Client: The target is a type II toxin-antitoxin system HicA family toxin from Chloroflexota.

Target sequence: MSKKPEKTFALIFEKPDRNDIDWDDFITLLIYLGASIRQQGGSAHGIKLRNEYAVFHKPHPGHTLYQADLKRIRRFFTNAAIKKVEK

Starting minibinder: MSARYRRLLRKVSRLLGVDPDGPARRAFAGLLDRNLRAFPDAVPTERQLRLVRRAFRERYREEARARAR

This is the structural model for those sequences.
Amino acid sequence: MSKKPEKTFALIFEKPDRNDIDWDDFITLLIYLGASIRQQGGSAHGIKLRNEYAVFHKPHPGHTLYQADLKRIRRFFTNAAIKKVEK
Amino acid sequence: MSARYRRLLRKVSRLLGVDPDGPARRAFAGLLDRNLRAFPDAVPTERQLRLVRRAFRERYREEARARAR
């Protein structure tokens, strides 16, 4: 089930760490925030947002974010100065 | 702006179903331009384009509802 960008952002920062956040919802959120995204072969995706750059891997098998990536995703948003999702 | 870039914009606009004269189209053109600047050799995949469409619909949903009334 797809979720709106503001909900996806809230889930990413929710504690305890969730294991059910959809990759496509994450990518949709990034685009909504103005990110530039490139698939770099295989599962790797290069992402640039507000002068921050990171690489995240699309899950396989499955379709949800790796819990191990959540801390790095939060840091990426924080370093890009994203504090909330505005409408 | 090259003819290739304009052709890509038209193709992607049709696939995304955006209003060619609305603020969503202008925002989409800006996103494509930023993406090409960041990653000059990248070509958006069809999957990526569907997610772009979804993100833009979420951003302009309130405007679309106002126009429908």
């Amino acid at each position: 089930m797809s979720k709106k960008p503001e909900k996806t952002f809230a889930l990413i920062f929710e504690k305890p760490d969730r294991n059910d956040i959809d990759w496509d919802d994450f990518i949709t959120l990034l685009i909504y925030l103005g990110a530039s995204i490139r698939q770099q072969g295989g599962s790797a995706h290069g992402i640039k947002l507000r002068n921050e750059y990171a690489v995240f891997h699309k899950p396989h098998p499955g379709h949800t974010l790796y819990q191990a990536d959540l801390k790095r995703i939060r840091r990426f948003f924080t370093n890009a100065a994203i504090k909330k999702v505005e409408k | 702006m090259s003819a290739r870039y304009r052709r890509l914009l038209r193709k992607v606009s049709r696939l995304l179903g955006v209003d060619p004269d609305g603020p969503a189209r202008r925002a989409f053109a800006g996103l494509l331009d930023r993406n090409l600047r960041a990653f000059p050799d990248a070509v958006p995949t069809e999957r990526q384009l569907r997610l772009v469409r979804r993100a833009f619909r979420e951003r302009y949903r309130e405007e679309a509802r106002a126009r429908a009334r």

Consultant: All structures and binding effects here are computed predictions that only experiments could confirm.

Client: What does F39H/V52T/A55V do to the starting binder?

Consultant: Predicted binding is greatly reduced. Originally, the binder's loop residue F39 lies against target S36, I37, R38 and Y53, while V52 and A55 in binder helix 3 meet target I31. The variant has no reliable placement. Making positions 39 and 52 more polar may weaken packing, but the mutations cannot be judged separately.

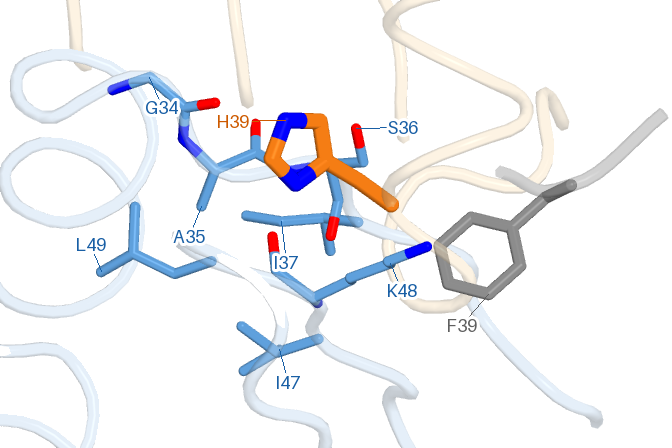
F39H overlaid on the reference pose, with the old side chain gray, the new one orange and target residues, including S36, I37 and K48, blue. Each close-up shows one of several predicted models, with close polar atoms joined by dashes; the discussion ignores those that don't recur across predictions.

Client: And A42G/L51N/R54K?

Consultant: Predicted affinity is much lower. In the reference, binder A42 touches target R38, binder L51 rests on target D24 and I27, and binder R54 bonds to target D25 and the K3 backbone. No dependable complex emerges to show which contacts survive. Lysine keeps the charge but lacks arginine's branched hydrogen-bonding group.

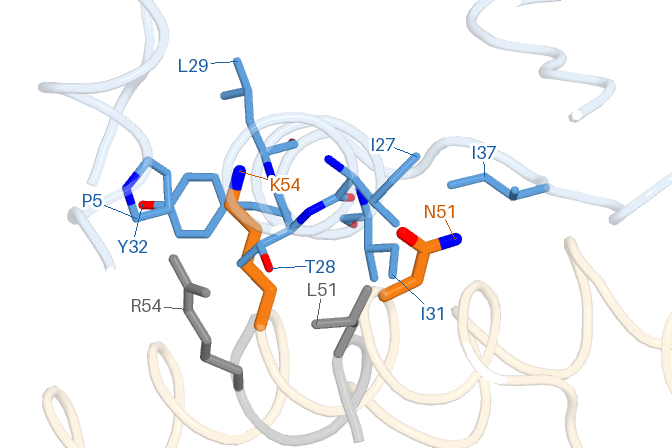
R54K and L51N overlaid near target I27, T28 and I31.

Client: What about R47L alone?

Consultant: It is predicted to be strongly deleterious. R47, in binder helix 3, forms a salt bridge with target D24, though it also sits near the positive target K58. With leucine the binding mode is uncertain, suggesting that the bridge outweighs any repulsion.

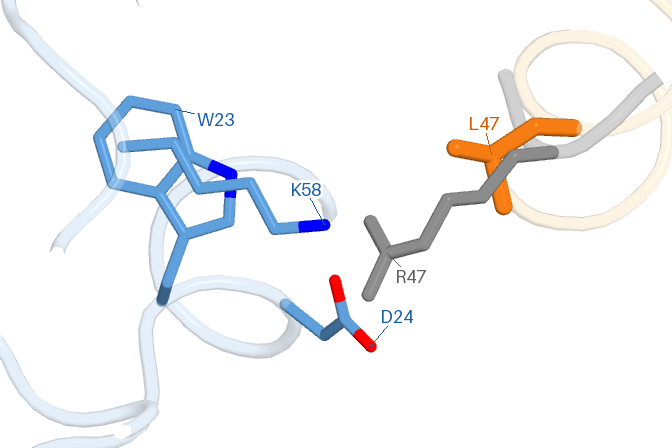
R47L beside target W23, D24 and K58.

Client: How does R25Y fare?

Consultant: Predicted binding is improved, and this variant becomes the reference. Neither side chain at this helix 2 position makes a persistent contact with the target, so the interface does not explain the gain.

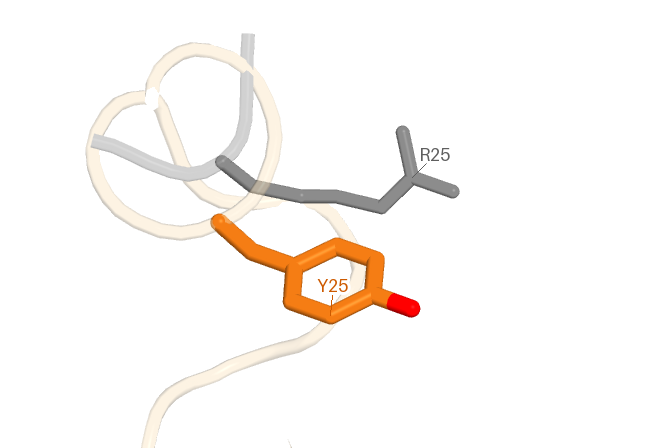
R25Y, with no target residue near enough to draw.

Client: What comes of R34A/A55G/R61Y?

Consultant: Predicted affinity falls sharply. Binder R34 grazes target G34 and S36, binder A55 nestles against target T28, I31 and Y32, and binder R61 lies near target K4. The variant cannot be placed reliably. Glycine could both remove packing and loosen helix 3, although its effect is not isolated.

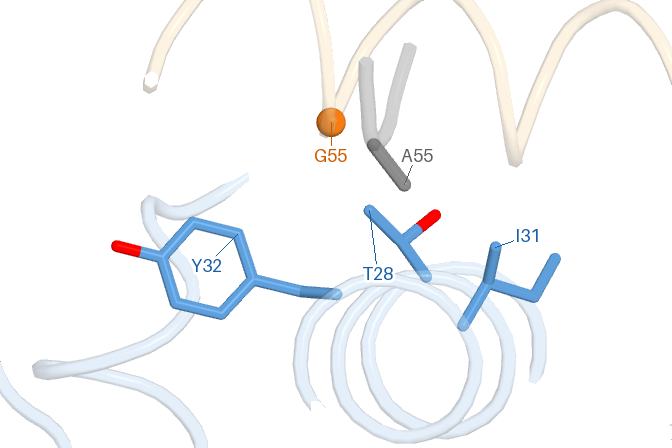
A55G overlaid beside target T28, I31 and Y32.

Client: And K11Q/R54Q/R59F?

Consultant: That combination is predicted to be highly deleterious, and its bound arrangement is unresolved. Binder K11 has no lasting target contact, making the arginines likelier causes. Glutamine cannot keep the salt bridge to target D25, and phenylalanine's side chain cannot replace the hydrogen bond from binder R59 to the target Y32 backbone.

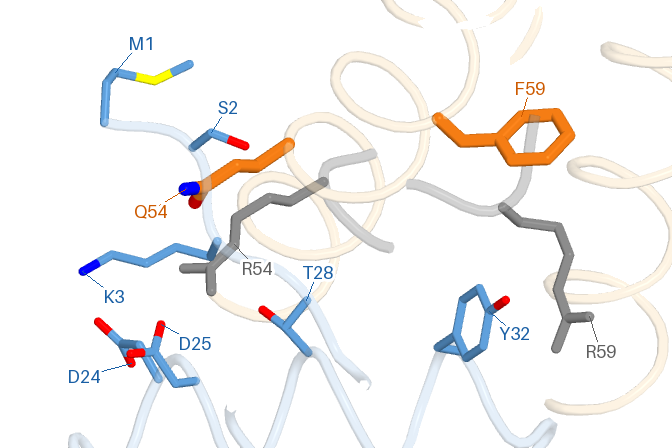
R54Q and R59F with target K3, D25, T28 and Y32.

Client: What happens with N35F/F39Y?

Consultant: Predicted binding is much reduced, with no trustworthy pose. N35, in binder helix 2, touches target S36 and hydrogen-bonds to the backbone of target I37, in a strand. Phenylalanine has no polar group for that job, while tyrosine adds a hydroxyl to the closely surrounded ring at 39. Either could be responsible.

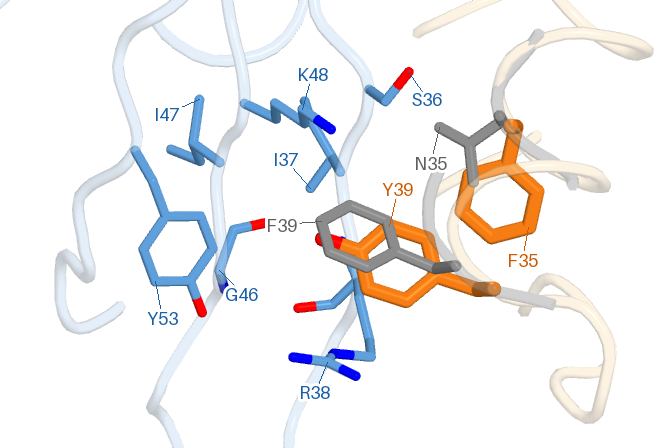
F39Y and N35F overlaid near target S36, I37, R38 and Y53.

Client: How about Y5L/A24L/Y60A?

Consultant: Predicted affinity is higher, so all three mutations join R25Y in the reference. They sit in binder helices 1, 2 and 3 respectively, without stable target contacts before or after. Binder R61 is no longer close to the like-charged target K4, which might help, but the cause is unclear.

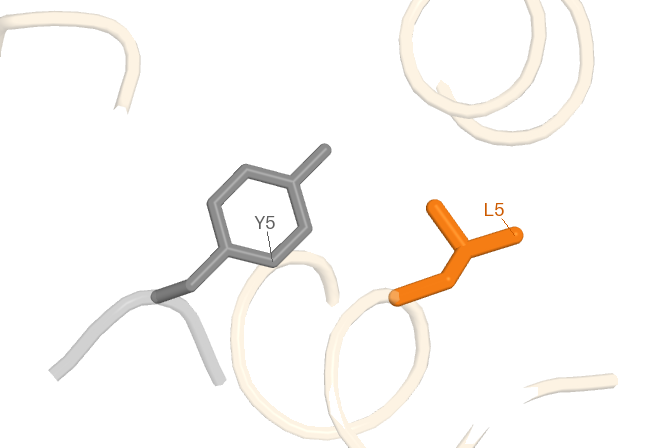
Y5L, with the old binder overlaid on the new pose and no target residue within drawing range.

Client: What does A55T do?

Consultant: It is predicted to be strongly deleterious. In this reference, binder A55 contacts target I31, and threonine also reaches target T28 and Y32. Some contacts appear elsewhere, but neighbouring binder R54 loses its salt bridge to target D25, its bond to the target K3 backbone and its packing on target T28. The branched side chain may disturb more valuable interactions than it adds.

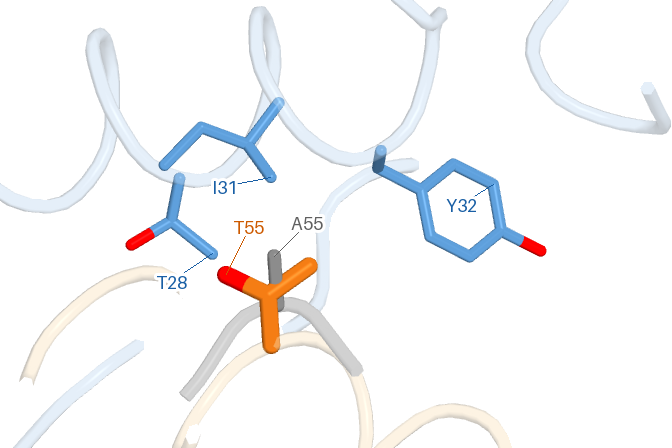
A55T against target T28, I31 and Y32.

Client: And R54Q by itself?

Consultant: Predicted binding is greatly reduced. Arginine lies along target S2, D25 and T28, pairing with D25 and bonding to the K3 backbone, whereas glutamine only brushes S2. Binder Q48 also loses its bond to the target I37 backbone. Despite new contacts elsewhere, arginine's reach and charge appear important.

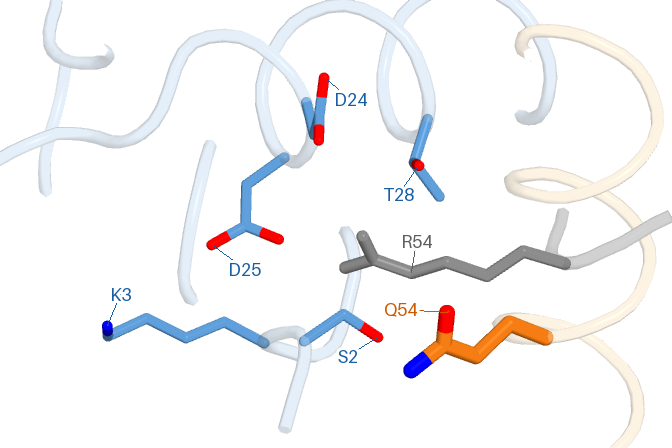
R54Q with target S2, K3, D25 and T28.

Client: What is the effect of L51Y?

Consultant: Predicted affinity is far lower. Leucine in binder helix 3 fits against D24 and I27 on a target helix, while the tyrosine variant has no convincing placement. The ring is plausibly too large for the space between the helices.

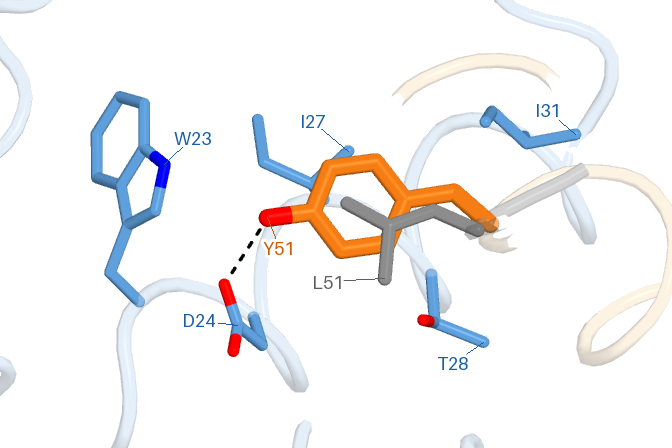
L51Y near target D24, I27, T28 and I31.

Client: And next door, V52M?

Consultant: This mutation is predicted to be beneficial and enters the reference. Both valine and methionine contact target I31. The longer, flexible side chain may fit that hydrophobic surface better, though it gains no new partner.

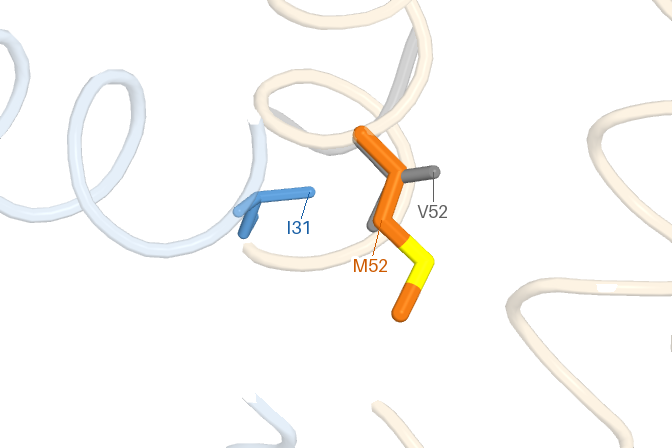
V52M beside target I31.

Client: What about F39W/E58R?

Consultant: Predicted binding is reduced. Tryptophan keeps the ring's contacts and adds target G46, I47 and a bond to the S36 backbone. Binder R58 bonds to target S2 but gives up glutamate's salt bridge with target K4, and binder R54 loses its bond to target K3. Those losses may outweigh the gains, but neither mutation is isolated.

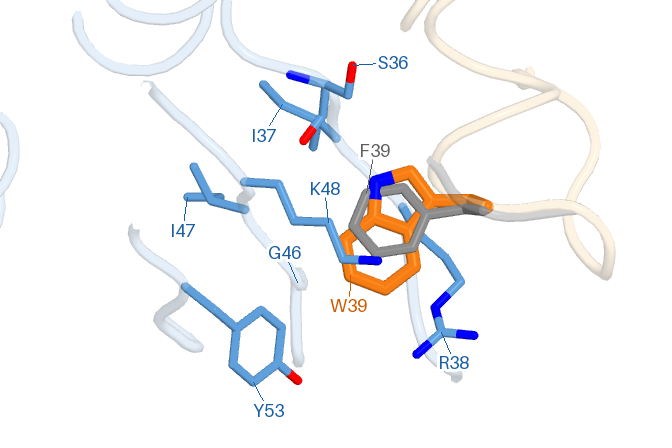
F39W among target S36, R38, G46, I47 and Y53.

Client: How does K11R/L51A compare?

Consultant: Predicted affinity is higher, and both mutations carry forward. Binder position 11 still has no consistent target contact. Alanine at 51 only skims target I27, T28 and I31, yet binder R34, T45 and R47 gain packing on target G34, Q39 and D24 respectively. A smaller residue may let the binder settle closer, which would fit the L51Y result, though K11R could contribute.

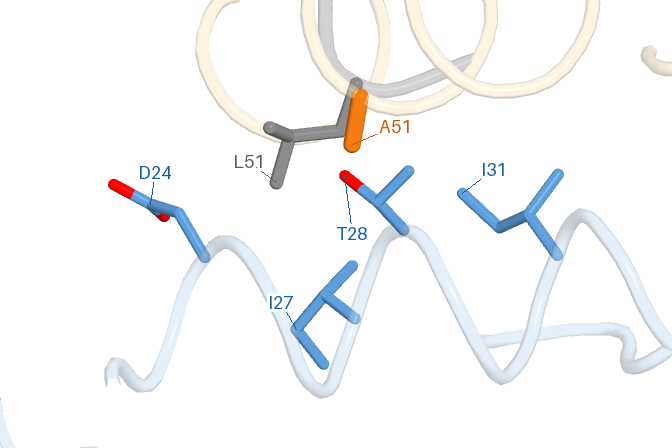
L51A with target D24, I27, T28 and I31.

Client: What follows from A42E/R47L/E58H?

Consultant: Predicted binding drops steeply. Binder E42 still touches target R38, and binder H58 bonds to target S2 and K3. However, binder L47 cannot pair with target D24, and binder R54 loses its bridge to target D25. Leaving these acidic residues without their partners is a likely cause, consistent with R47L alone.

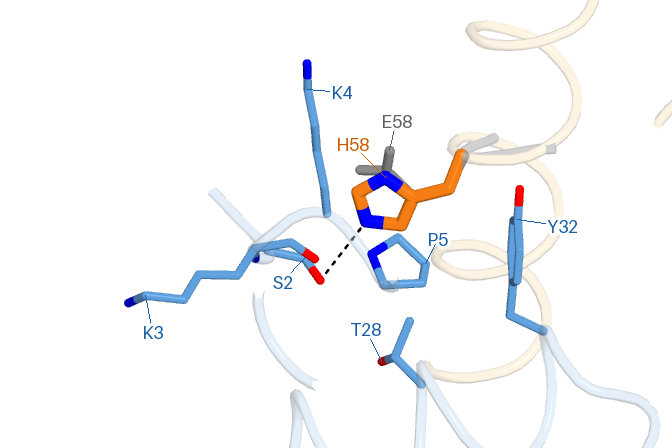
E58H near target S2, K3, P5 and Y32.

Client: And A55V/R61Y/E62Q?

Consultant: The variant is predicted to be deleterious. Valine adds contact with target T28, tyosine removes a positive charge near target K4, and glutamine keeps the contact with target K87. Binder R54 gains a bond to target T28 but loses packing on target D25. As with A55T, branching at 55 may disturb its neighbour, although the other mutations could matter.

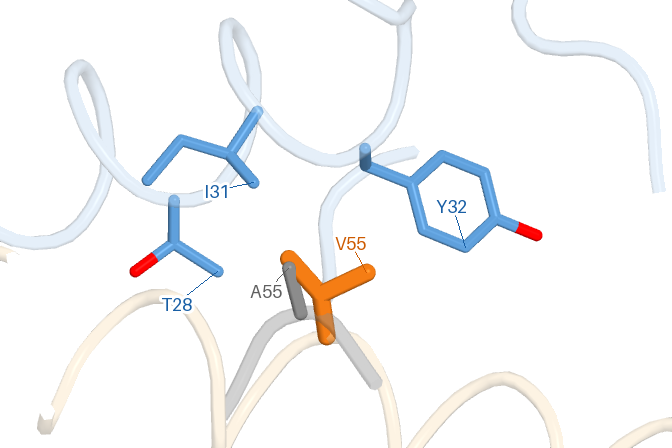
A55V against target T28, I31 and Y32.

Client: What does F39H/A51E give?

Consultant: Much lower predicted affinity, with no well-defined complex. Histidine puts a smaller, more polar ring against the target's strands. Glutamate puts bulk and negative charge where alanine lightly meets target I27, T28 and I31, not far from the acidic D24. Both are plausible liabilities.

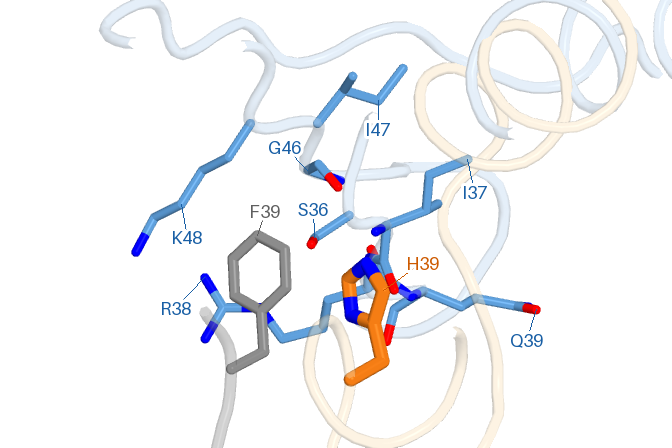
F39H overlaid near target S36, I37, R38 and K48.

Client: How about F39L alone?

Consultant: Predicted binding is severely reduced. Binder F39 spans target S36, I37, R38, G46, K48 and Y53, and with leucine the binder's position becomes uncertain. Hydrophobicity alone seems insufficient, and the site probably suits a broad, flat ring.

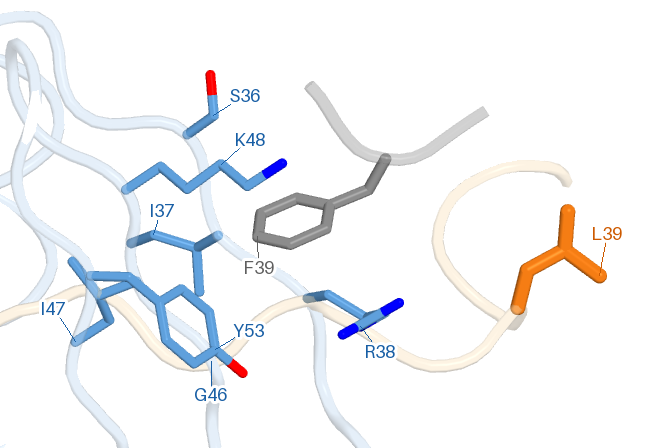
F39L overlaid among target S36, R38, K48 and Y53.

Client: And A38E/R54Q/R59S?

Consultant: It is predicted to be strongly deleterious, and no credible pose results. In the reference, the backbone of binder A38 bonds to target K48, and binder R59 bonds to the backbones of target Y32 and E86, probably beyond serine's reach. R54Q is already damaging alone, so this says little about the other mutations.

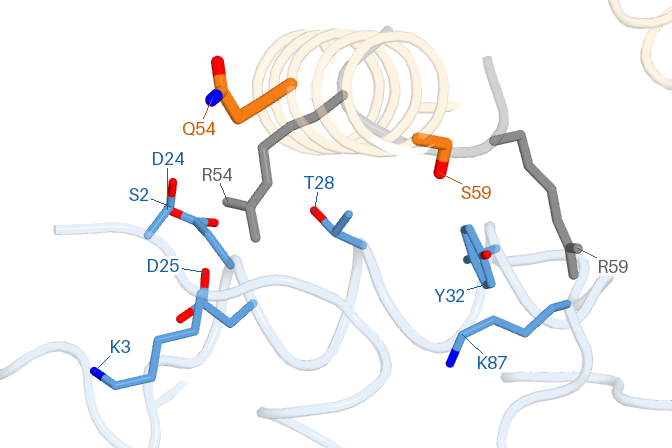
R59S and R54Q overlaid near target K3, D25, Y32 and K87.

Client: Which design is best overall?

Consultant: The one carrying Y5L/K11R/A24L/R25Y/L51A/V52M/Y60A. Its predicted binding is greatly improved over the start, and its interface is modelled with confidence.

Final sequence: MSARLRRLLRRVSRLLGVDPDGPLYRAFAGLLDRNLRAFPDAVPTERQLRAMRRAFRERAREEARARAR

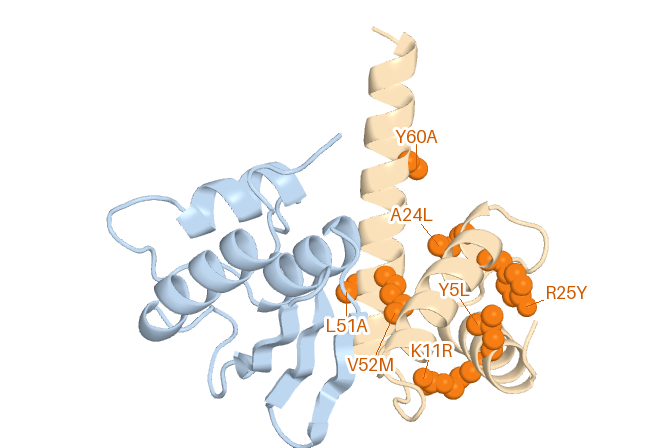
The final complex, with the target pale blue, the binder pale orange and side chains that differ from the start as orange spheres.

Client: What does this target want from a binder?

Consultant: The predictions favor arginines at binder positions 47 and 54, pairing with target D24 and D25, and phenylalanine at 39, lying across the target's strands. Single mutations support each choice. Binder N35, Q48 and R59 add hydrogen bonds to the target backbone, and binder E58 covers target K4, P5 and Y32, though their individual worth is not established.

Around target I31, the predictions favor methionine at binder position 52 and alanine at 55 and, less certainly, at 51. They disfavor a bulky residue at 51, branching at 55, leucine at 39, and uncharged replacements for either key arginine. Mutations outside the interface can help for reasons the contacts do not reveal, while extra contacts bring no predicted benefit in variants that disturb binder R54.